A histidine in a loop of the target, a DeoR family transcriptional regulator from Bacillota, lay among the heavy-chain loops of the starting antibody Fv, at a site rich in arginine and lysine. All structures here were computed, and every effect on binding was a judgment drawn from a model's rating of the predicted interface, with nothing measured.

Target sequence: MYQEERMNKILEYLKINKRIKVDEICKMCNVSRDTARRDLVNLEKEGAILRTHGGAILPNTRGKVKNYEDRLLAYPAEKNL

Starting Fv: VH: QVQLVQSGAEVKKPGSSVKVSCKASGGFFSSYGFSWVRQAPGQGLEWMGWIDPLWGKTNYAQKFQGRVIITADESSNTAYMELNSLKSEDTAVYYCAKIEEDIVPGRPVTLVYWLDIWGQGTMVTVSS VL: DIVLTQTPLSLPVSLGDQASISCRSSQSLLHSNGNNLLHWYLQKPGQSPKLLIYKVSDRASGVPDRFSGSGSGTDFTLKISRVEAEDLGVYFCSQADPYATFTFGAGTKLELK

Predicted complex (target, then binder):
């Protein structure tokens, strides 16, 4: 399965389930943990996902962030990743 | 079902270091974050930090910044917490716990976290 | 930083009593989407803490319905409708924000009179 096909499958899963874990990518796409991680890195670079513990969620694309608490929804960015 | 098994009790001298292990079984190690929490004798729970093995990302409580190192070894499904420059007030039971998360519906979507599975604890005693 | 203040710190009971434990947050835990980010743990004597209630009112697997959680904003309550011997121990409230910090209340010890 080509990387573009995998990344599309990941996004389709996220549209339905709202979140995805790395083991779900590995099972769904029959790939290693490292391949799944790389696919998520590429999706993040495109702005298509936000990181979570061991996986990803879709970004909030509806409405603006209105207050400080809403800004805290995302997984904390590492300064030195 | 995930289980967390920690290394055995340790007795340490002030100024030394301790490294506690937390082996995860029954799940996919990189699909979860792991938190470290300690409890001094007769005291409450104190959060120390967490690691996300997938991303290699850590976060430390300000109190422990510079003294704690949390690592993970994917090949052995084991998280580690190392605490340096030990003092007598570091005498405590040290727990590892699995971070669980959920998406709470709303605009925007909220992530919520809690600690659903805890290890059995590791007693670390710091004395002269 | 968010501070969680539990009252009482010690709660002596007889078996069969109703028990009520309070947790007050220094800042509102109410998210703009209406959700509160507060959880409860029980540490039985000689054991690790175990998840009891998450997201204010959701019982963890295997937790009997005599346990109920309620509250919003800064004030949260855990109630036990009829205390049993297996309920004795220390109860901790906790919050975890999306950016990193887990905080705990000081604990409430539920013990026999």
């Amino acid at each position: 399965m080509y990387q573009e096909e995998r990344m599309n499958k990941i996004l389709e899963y996220l549209k339905i389930n709202k979140r995805i874990k790395v083991d779900e990518i590995c099972k769904m796409c029959n790939v290693s943990r490292d391949t799944a991680r790389r696919d998520l890195v590429n999706l993040e670079k495109e702005g298509a996902i936000l990181r979570t513990h061991g996986g990803a969620i879709l970004p909030n694309t509806r409405g603006k962030v209105k207050n400080y608490e809403d800004r805290l929804l995302a997984y904390p960015a590492e300064k030195n990743l | 079902q995930v289980q967390l098994v920690q290394s055995g009790a340790e007795v340490k001298k002030p100024g030394s270091s301790v490294k506690v292990s937390c082996k995860a079984s029954g799940g996919f190690f990189s699909s979860y974050g792991f938190s470290w929490v300690r409890q001094a004798p007769g005291q409450g729970l104190e959060w120390m930090g967490w690691i996300d093995p997938l991303w290699g990302k850590t976060n430390y409580a300000q109190k422990f910044q510079g003294r704690v190192i949390i690592t993970a070894d994917e090949s052995s499904n084991t998280a580690y917490m190392e605490l340096n420059s030990l003092k007598s007030e570091d005498t405590a039971v040290y727990y590892c716990a699995k971070i669980e998360e959920d998406i709470v519906p709303g605009r925007p979507v909220t992530l919520v976290y809690w600690l659903d599975i805890w290890g059995q604890g590791t007693m670390v005693t710091v004395s002269s | 930083d968010i501070v969680l203040t539990q009252t009482p710190l010690s709660l002596p009971v007889s078996l069969g009593d109703q028990a009520s434990i309070s947790c007050r947050s220094s800042q509102s835990l109410l998210h703009s989407n209406g959700n509160n980010l507060l959880h409860w743990y029980l540490q039985k004597p000689g054991q690790s803490p175990k998840l009891l209630i998450y997201k204010v009112s959701d019982r963890a697997s295997g937790v009997p319905d005599r346990f109920s959680g309620s509250g919003s904003g800064t004030d949260f309550t855990l109630k036990i409708s009829r205390v049993e011997a297996e309920d004795l121990g220390v109860y901790f409230c906790s919050q975890a924000d999306p950016y990193a910090t887990f905080t705990f209340g000081a604990g409430t010890k539920l013990e026999l009179k």

Numbering runs sequentially along each chain, with binder residues marked heavy or light. The histidine was target H53, flanked by heavy W50, D52, I99, E101 and Y113.

The first step was heavy F28K/K57N. Heavy F28 had rested against target V22, D23, C26 and R33, and heavy K57 against target Y75, P76 and A77. The variant was a far poorer predicted binder than the start and was dropped. It could not be placed reliably on the target. Lost nonpolar packing at either position may have been responsible.

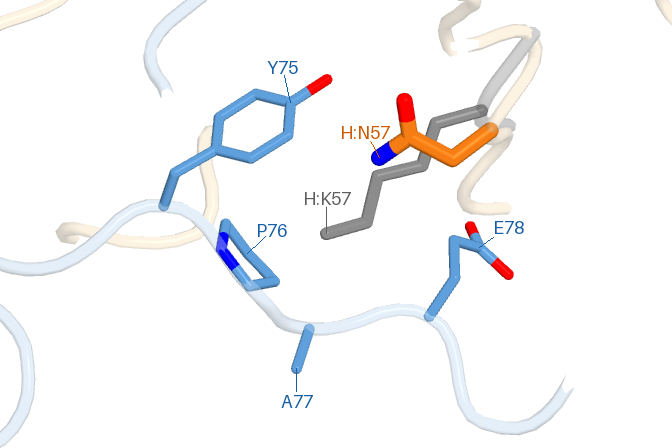
Heavy K57N overlaid on the earlier pose, with the old side chain gray, the new one orange and target Y75, P76, A77 and E78 blue. Throughout, dashed lines are the polar contacts of just the one model drawn; the text follows the consensus of the predictions, so the two can differ.

Light H31Y changed a residue with no consistent target contact. Predicted binding was about the same, so the start remained the current lead. The tyrosine found no lasting partner either, while heavy E74 let go of target R33 and heavy I99 of target H53.

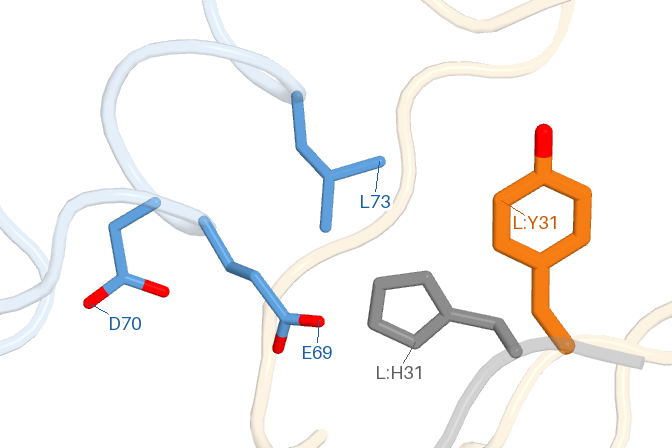
Light H31Y with target E69, D70 and L73.

Heavy S31F replaced a serine hydrogen-bonded to target D23 and, through its own backbone, to target K21. This made a much poorer predicted binder, which was discarded. No dependable pose emerged, probably because a phenyl ring cannot supply the hydroxyl's bonds and is too large for this polar spot.

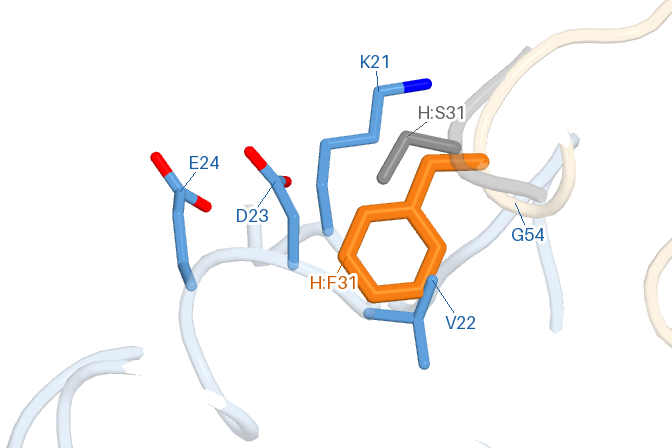
Heavy S31F on the earlier pose, with target K21, V22 and D23.

Heavy R107P removed an arginine that sat near target R62. The result was a better predicted binder and became the current lead. Proline made no persistent contact, so relief of repulsion between positive charges was the likely gain, perhaps with a stiffer CDR-H3. Heavy E101 also gained a salt bridge to target R19 and lost its hydrogen bond to target T52, and light Y99 left target L72.

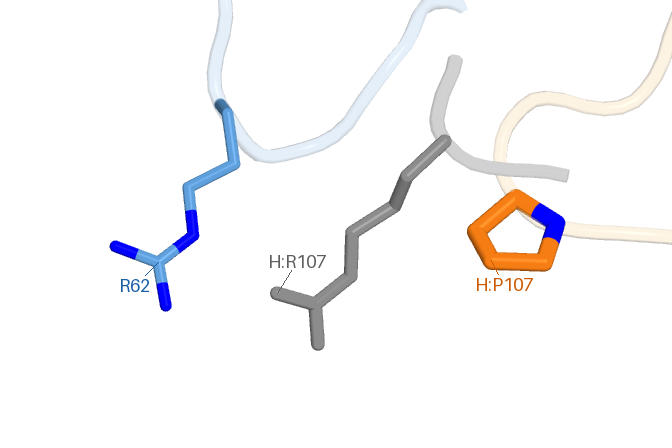
Heavy R107P with target R62.

The next step paired heavy T110Y with light H31P, at residues that touched target L73 and E69 respectively in the current lead. The pair was neither a better nor a poorer predicted binder and was not kept. Tyrosine still leaned on target L73, while proline gave up target E69. The heavy E101 and light Y99 contacts just lost both returned, without evident net benefit.

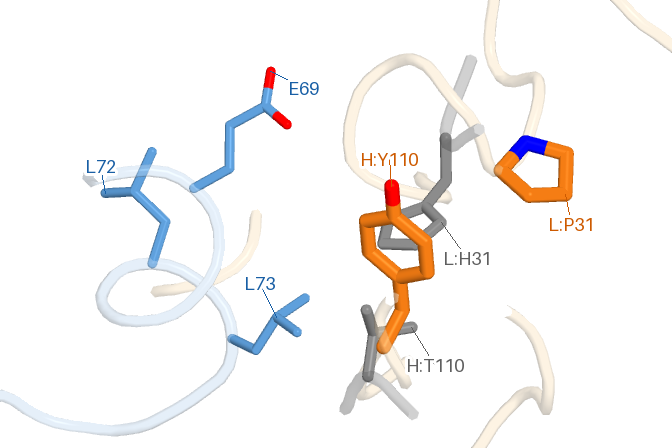
Heavy T110Y and light H31P with target E69, L72 and L73.

Heavy Y113F took the hydroxyl off a ring lying against target H53. Predicted binding hardly moved, and tyrosine stayed. The pose shifted, bringing light P98 onto target Y75 and heavy L111 off target T52, but phenylalanine still met the histidine. The hydroxyl therefore seemed dispensable.

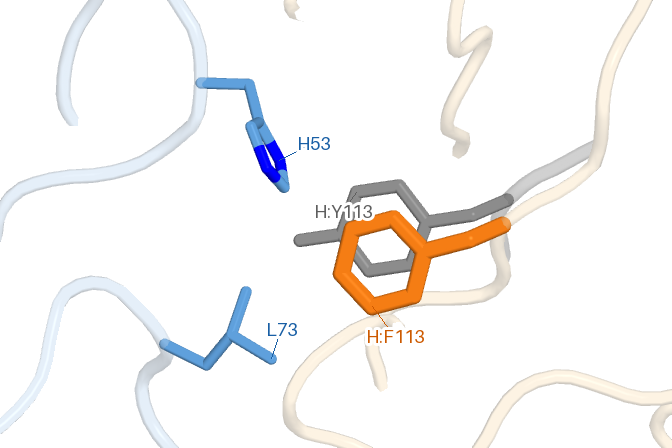
Heavy Y113F with target H53 and L73.

Heavy Y32M exchanged a tyrosine that only grazed target G54. It gave a poorer predicted binder and was set aside. Methionine held no regular contact. So small a change in contacts did not explain the decline, though the ring may have supported the shape of CDR-H1.

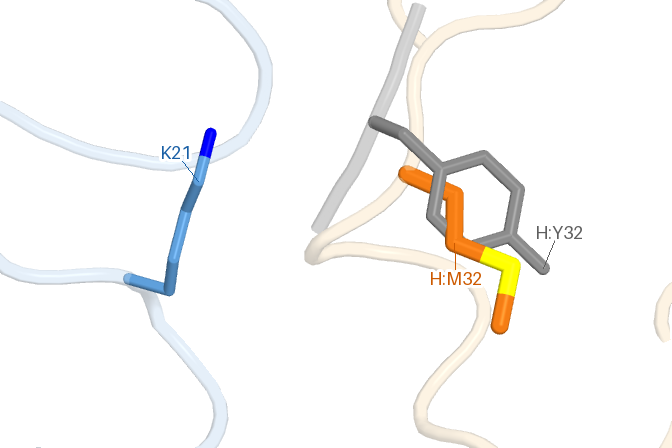
Heavy Y32M with target K21.

In heavy E101L, the outgoing glutamate had formed salt bridges with target R19 and K21. A far poorer predicted binder resulted, and glutamate was retained. The variant's placement was uncertain, plausibly because leucine left those basic side chains facing a hydrocarbon in place of a countercharge.

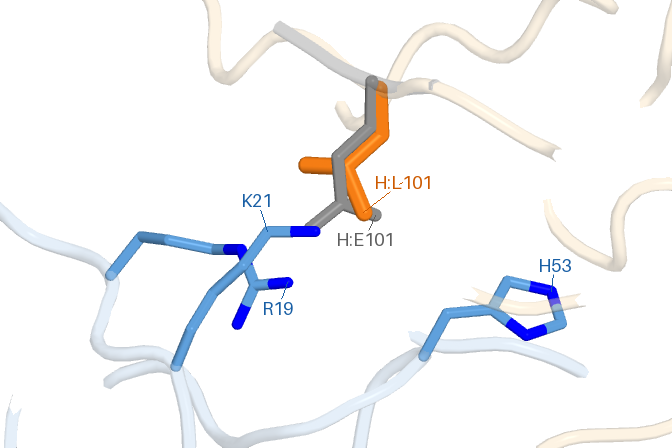
Heavy E101L on the earlier pose, with target R19, K21 and H53.

Heavy L111F enlarged a leucine nestled against target T52. The variant was rejected as a much poorer predicted binder. It had no convincing bound arrangement, suggesting that the rigid ring did not fit the space leucine occupied.

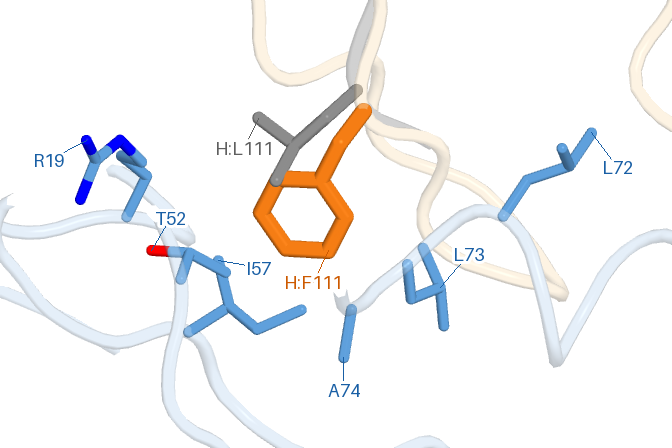
Heavy L111F on the earlier pose, with target R19, T52, I57 and L73.

Heavy S30W/S31L altered neighbouring serines, the former hydrogen-bonded to target R33 and the latter to target K21 and D23. Together they made a far poorer predicted binder, and neither was kept. The complex could not be modelled with confidence. This agreed with heavy S31 tolerating hydrophobic bulk badly, although the tryptophan's share was unknown.

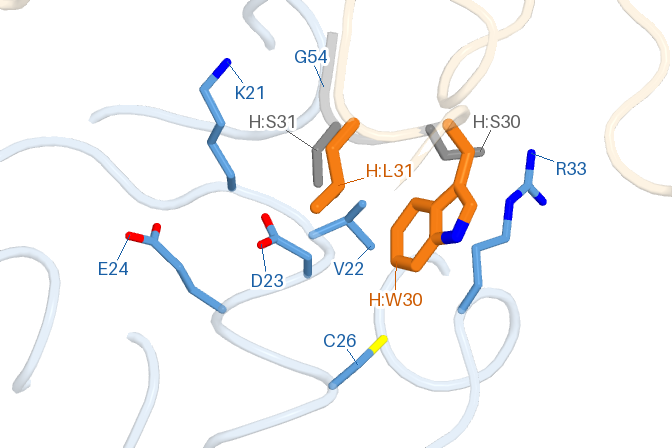
Heavy S30W/S31L on the earlier pose, with target K21, D23 and R33.

Heavy G33S added a small side chain where glycine had just brushed target H53. This better predicted binder took over as the current lead, carrying heavy R107P with it. Serine pressed against the histidine and hydrogen-bonded to it, probably filling a small gap with a suitable polar partner. Heavy I99 lost touch with that histidine, while the backbone of heavy V109 bonded to target N60.

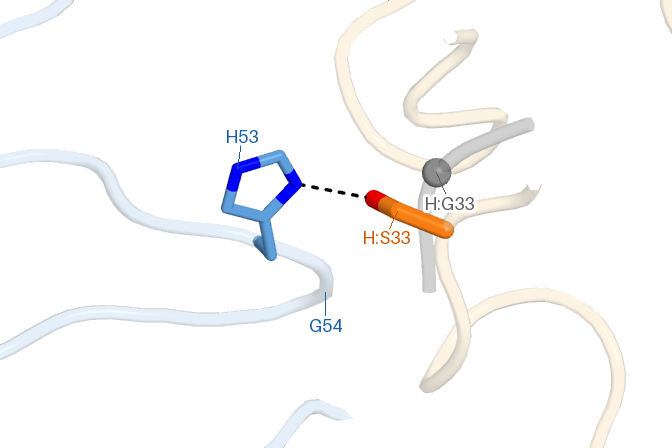
Heavy G33S with target H53 and G54.

Heavy K57G/I103D changed a lysine lying on target Y75 and an isoleucine lying along target K18 and R19. The combination was a much poorer predicted binder and went no further. No trustworthy pose was found. Aspartate might seem suited to basic neighbours, but lysine and arginine also have nonpolar stems that isoleucine can cover. Losing that cover, the tyrosine contact or both could explain the result.

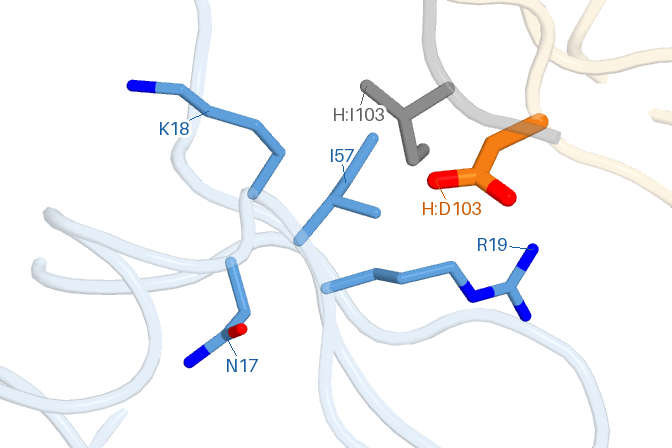
Heavy I103D with target N17, K18, R19 and I57.

Heavy V109I lengthened a valine that touched target N60 and bonded to it through the backbone. It was a comparable predicted binder, so valine remained. Isoleucine kept the same contacts, as might be expected where the main chain supplies the hydrogen bond.

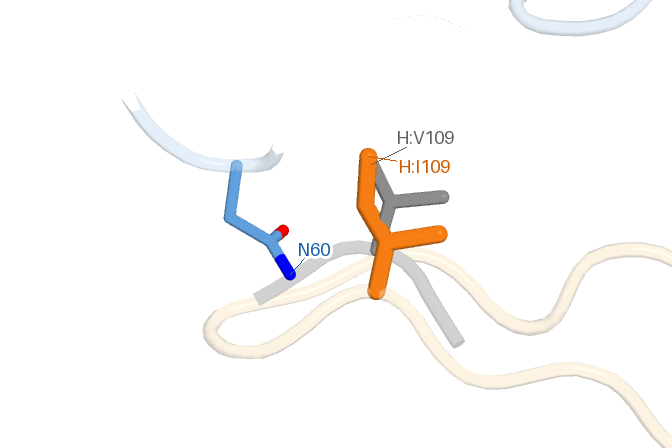
Heavy V109I with target N60.

Heavy S30D/I103V revisited the serine bonded to target R33 and the isoleucine beside target K18 and R19. Predicted binding stayed roughly level, and the current lead stood. In a shifted pose, aspartate formed a salt bridge with target R33 and valine preserved the packing, but heavy V109 lost its bond to target N60. Gains and losses may have cancelled.

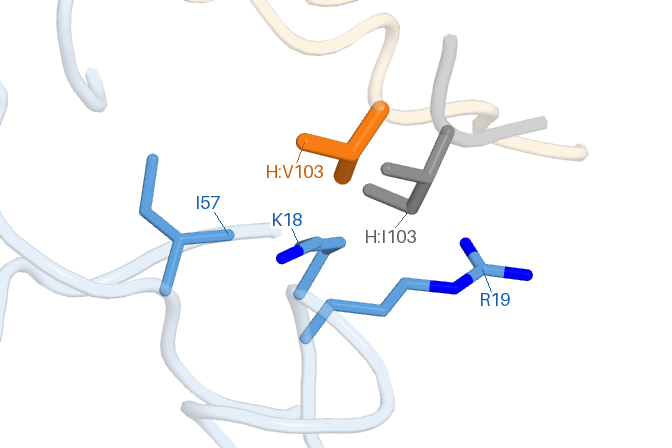
Heavy I103V with target K18, R19 and I57.

Heavy L54F came together with light Y99K. The leucine had sat among target V22, R33, R37 and G54, and the tyrosine against target L72, Y75 and P76. The outcome was a better predicted binder, and both swaps entered the current lead. Phenylalanine left target R33 and reached target L40, while lysine only skimmed target R71, L72 and A74. Heavy E74, in the framework, gained a backbone hydrogen bond to target R33 and a salt bridge to target R37. Fuller packing against the target's helices was a plausible cause, but neither swap was tested alone.

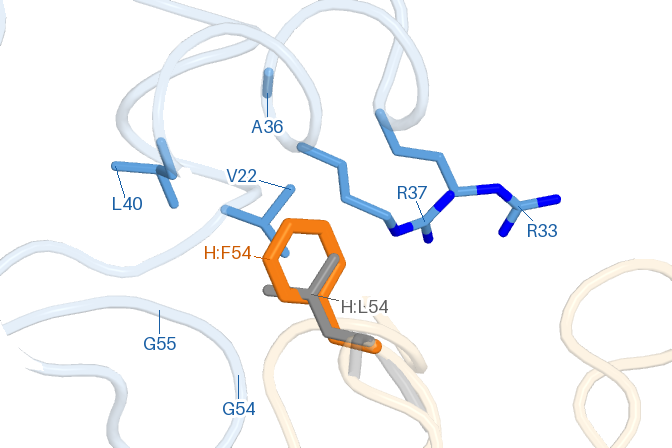
Heavy L54F with target V22, R33, R37, L40 and G54.

Heavy F54L/V109I restored leucine where phenylalanine met target V22, R37, L40 and G54, and changed the valine bonded to target N60. This was a poorer predicted binder and was not adopted. Leucine returned to target R33 without reaching L40, heavy E74 lost its arginine contacts, and isoleucine touched target N60 without the hydrogen bond. Since heavy V109I alone had been neutral in an earlier lead, losing the ring was the likelier cause.

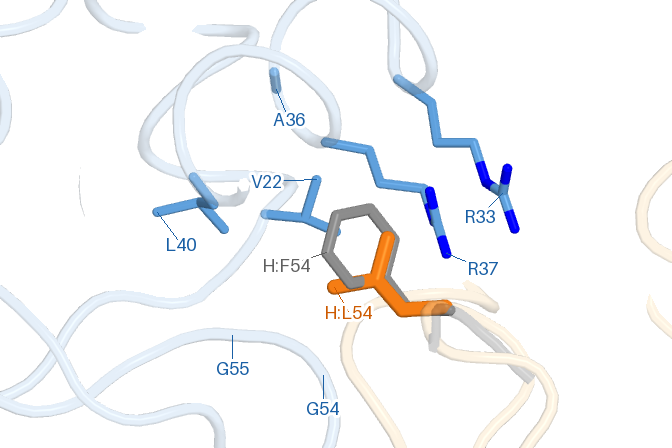
Heavy F54L with target V22, R33, R37, L40 and G54.

The best design overall carried heavy G33S/L54F/R107P and light Y99K. It was a far better predicted binder than the start, with a confidently modelled interface.

Final Fv: VH: QVQLVQSGAEVKKPGSSVKVSCKASGGFFSSYSFSWVRQAPGQGLEWMGWIDPFWGKTNYAQKFQGRVIITADESSNTAYMELNSLKSEDTAVYYCAKIEEDIVPGPPVTLVYWLDIWGQGTMVTVSS VL: DIVLTQTPLSLPVSLGDQASISCRSSQSLLHSNGNNLLHWYLQKPGQSPKLLIYKVSDRASGVPDRFSGSGSGTDFTLKISRVEAEDLGVYFCSQADPKATFTFGAGTKLELK

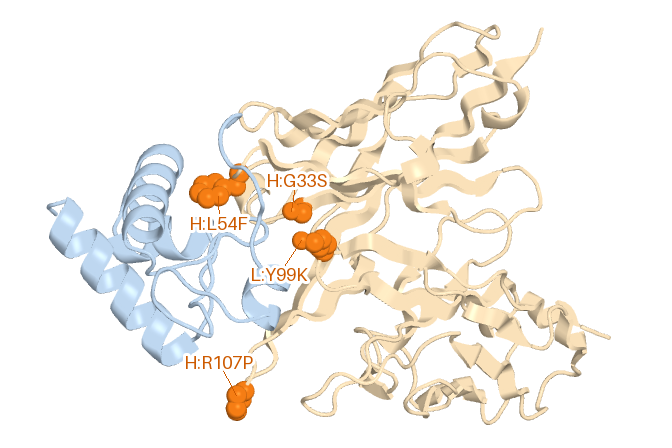
The final complex, with the target pale blue, the binder pale orange and side chains that differ from the start as orange spheres.

The predictions favored an interface carried mainly by the heavy chain. Target H53 was best served by a small hydrogen-bonding residue at heavy 33, with rings nearby at heavy 50 and 113, the latter either tyrosine or phenylalanine. Target R19 and K21 called for an acid at heavy 101, target D23 for a small polar residue at heavy 31, and target T52 for leucine over phenylalanine at heavy 111. The patch around target V22, R37 and L40 appeared to prefer an aromatic at heavy 54, beside the unvaried heavy W55. Tyrosine was worth keeping at heavy 32, as were heavy F28, heavy K57 and a branched aliphatic at heavy 103, though the evidence for those three came only from paired swaps. The predictions argued against positive charge near target R62, bulky hydrophobes at heavy 31, extra bulk at heavy 111 and removal of the charge at heavy 101.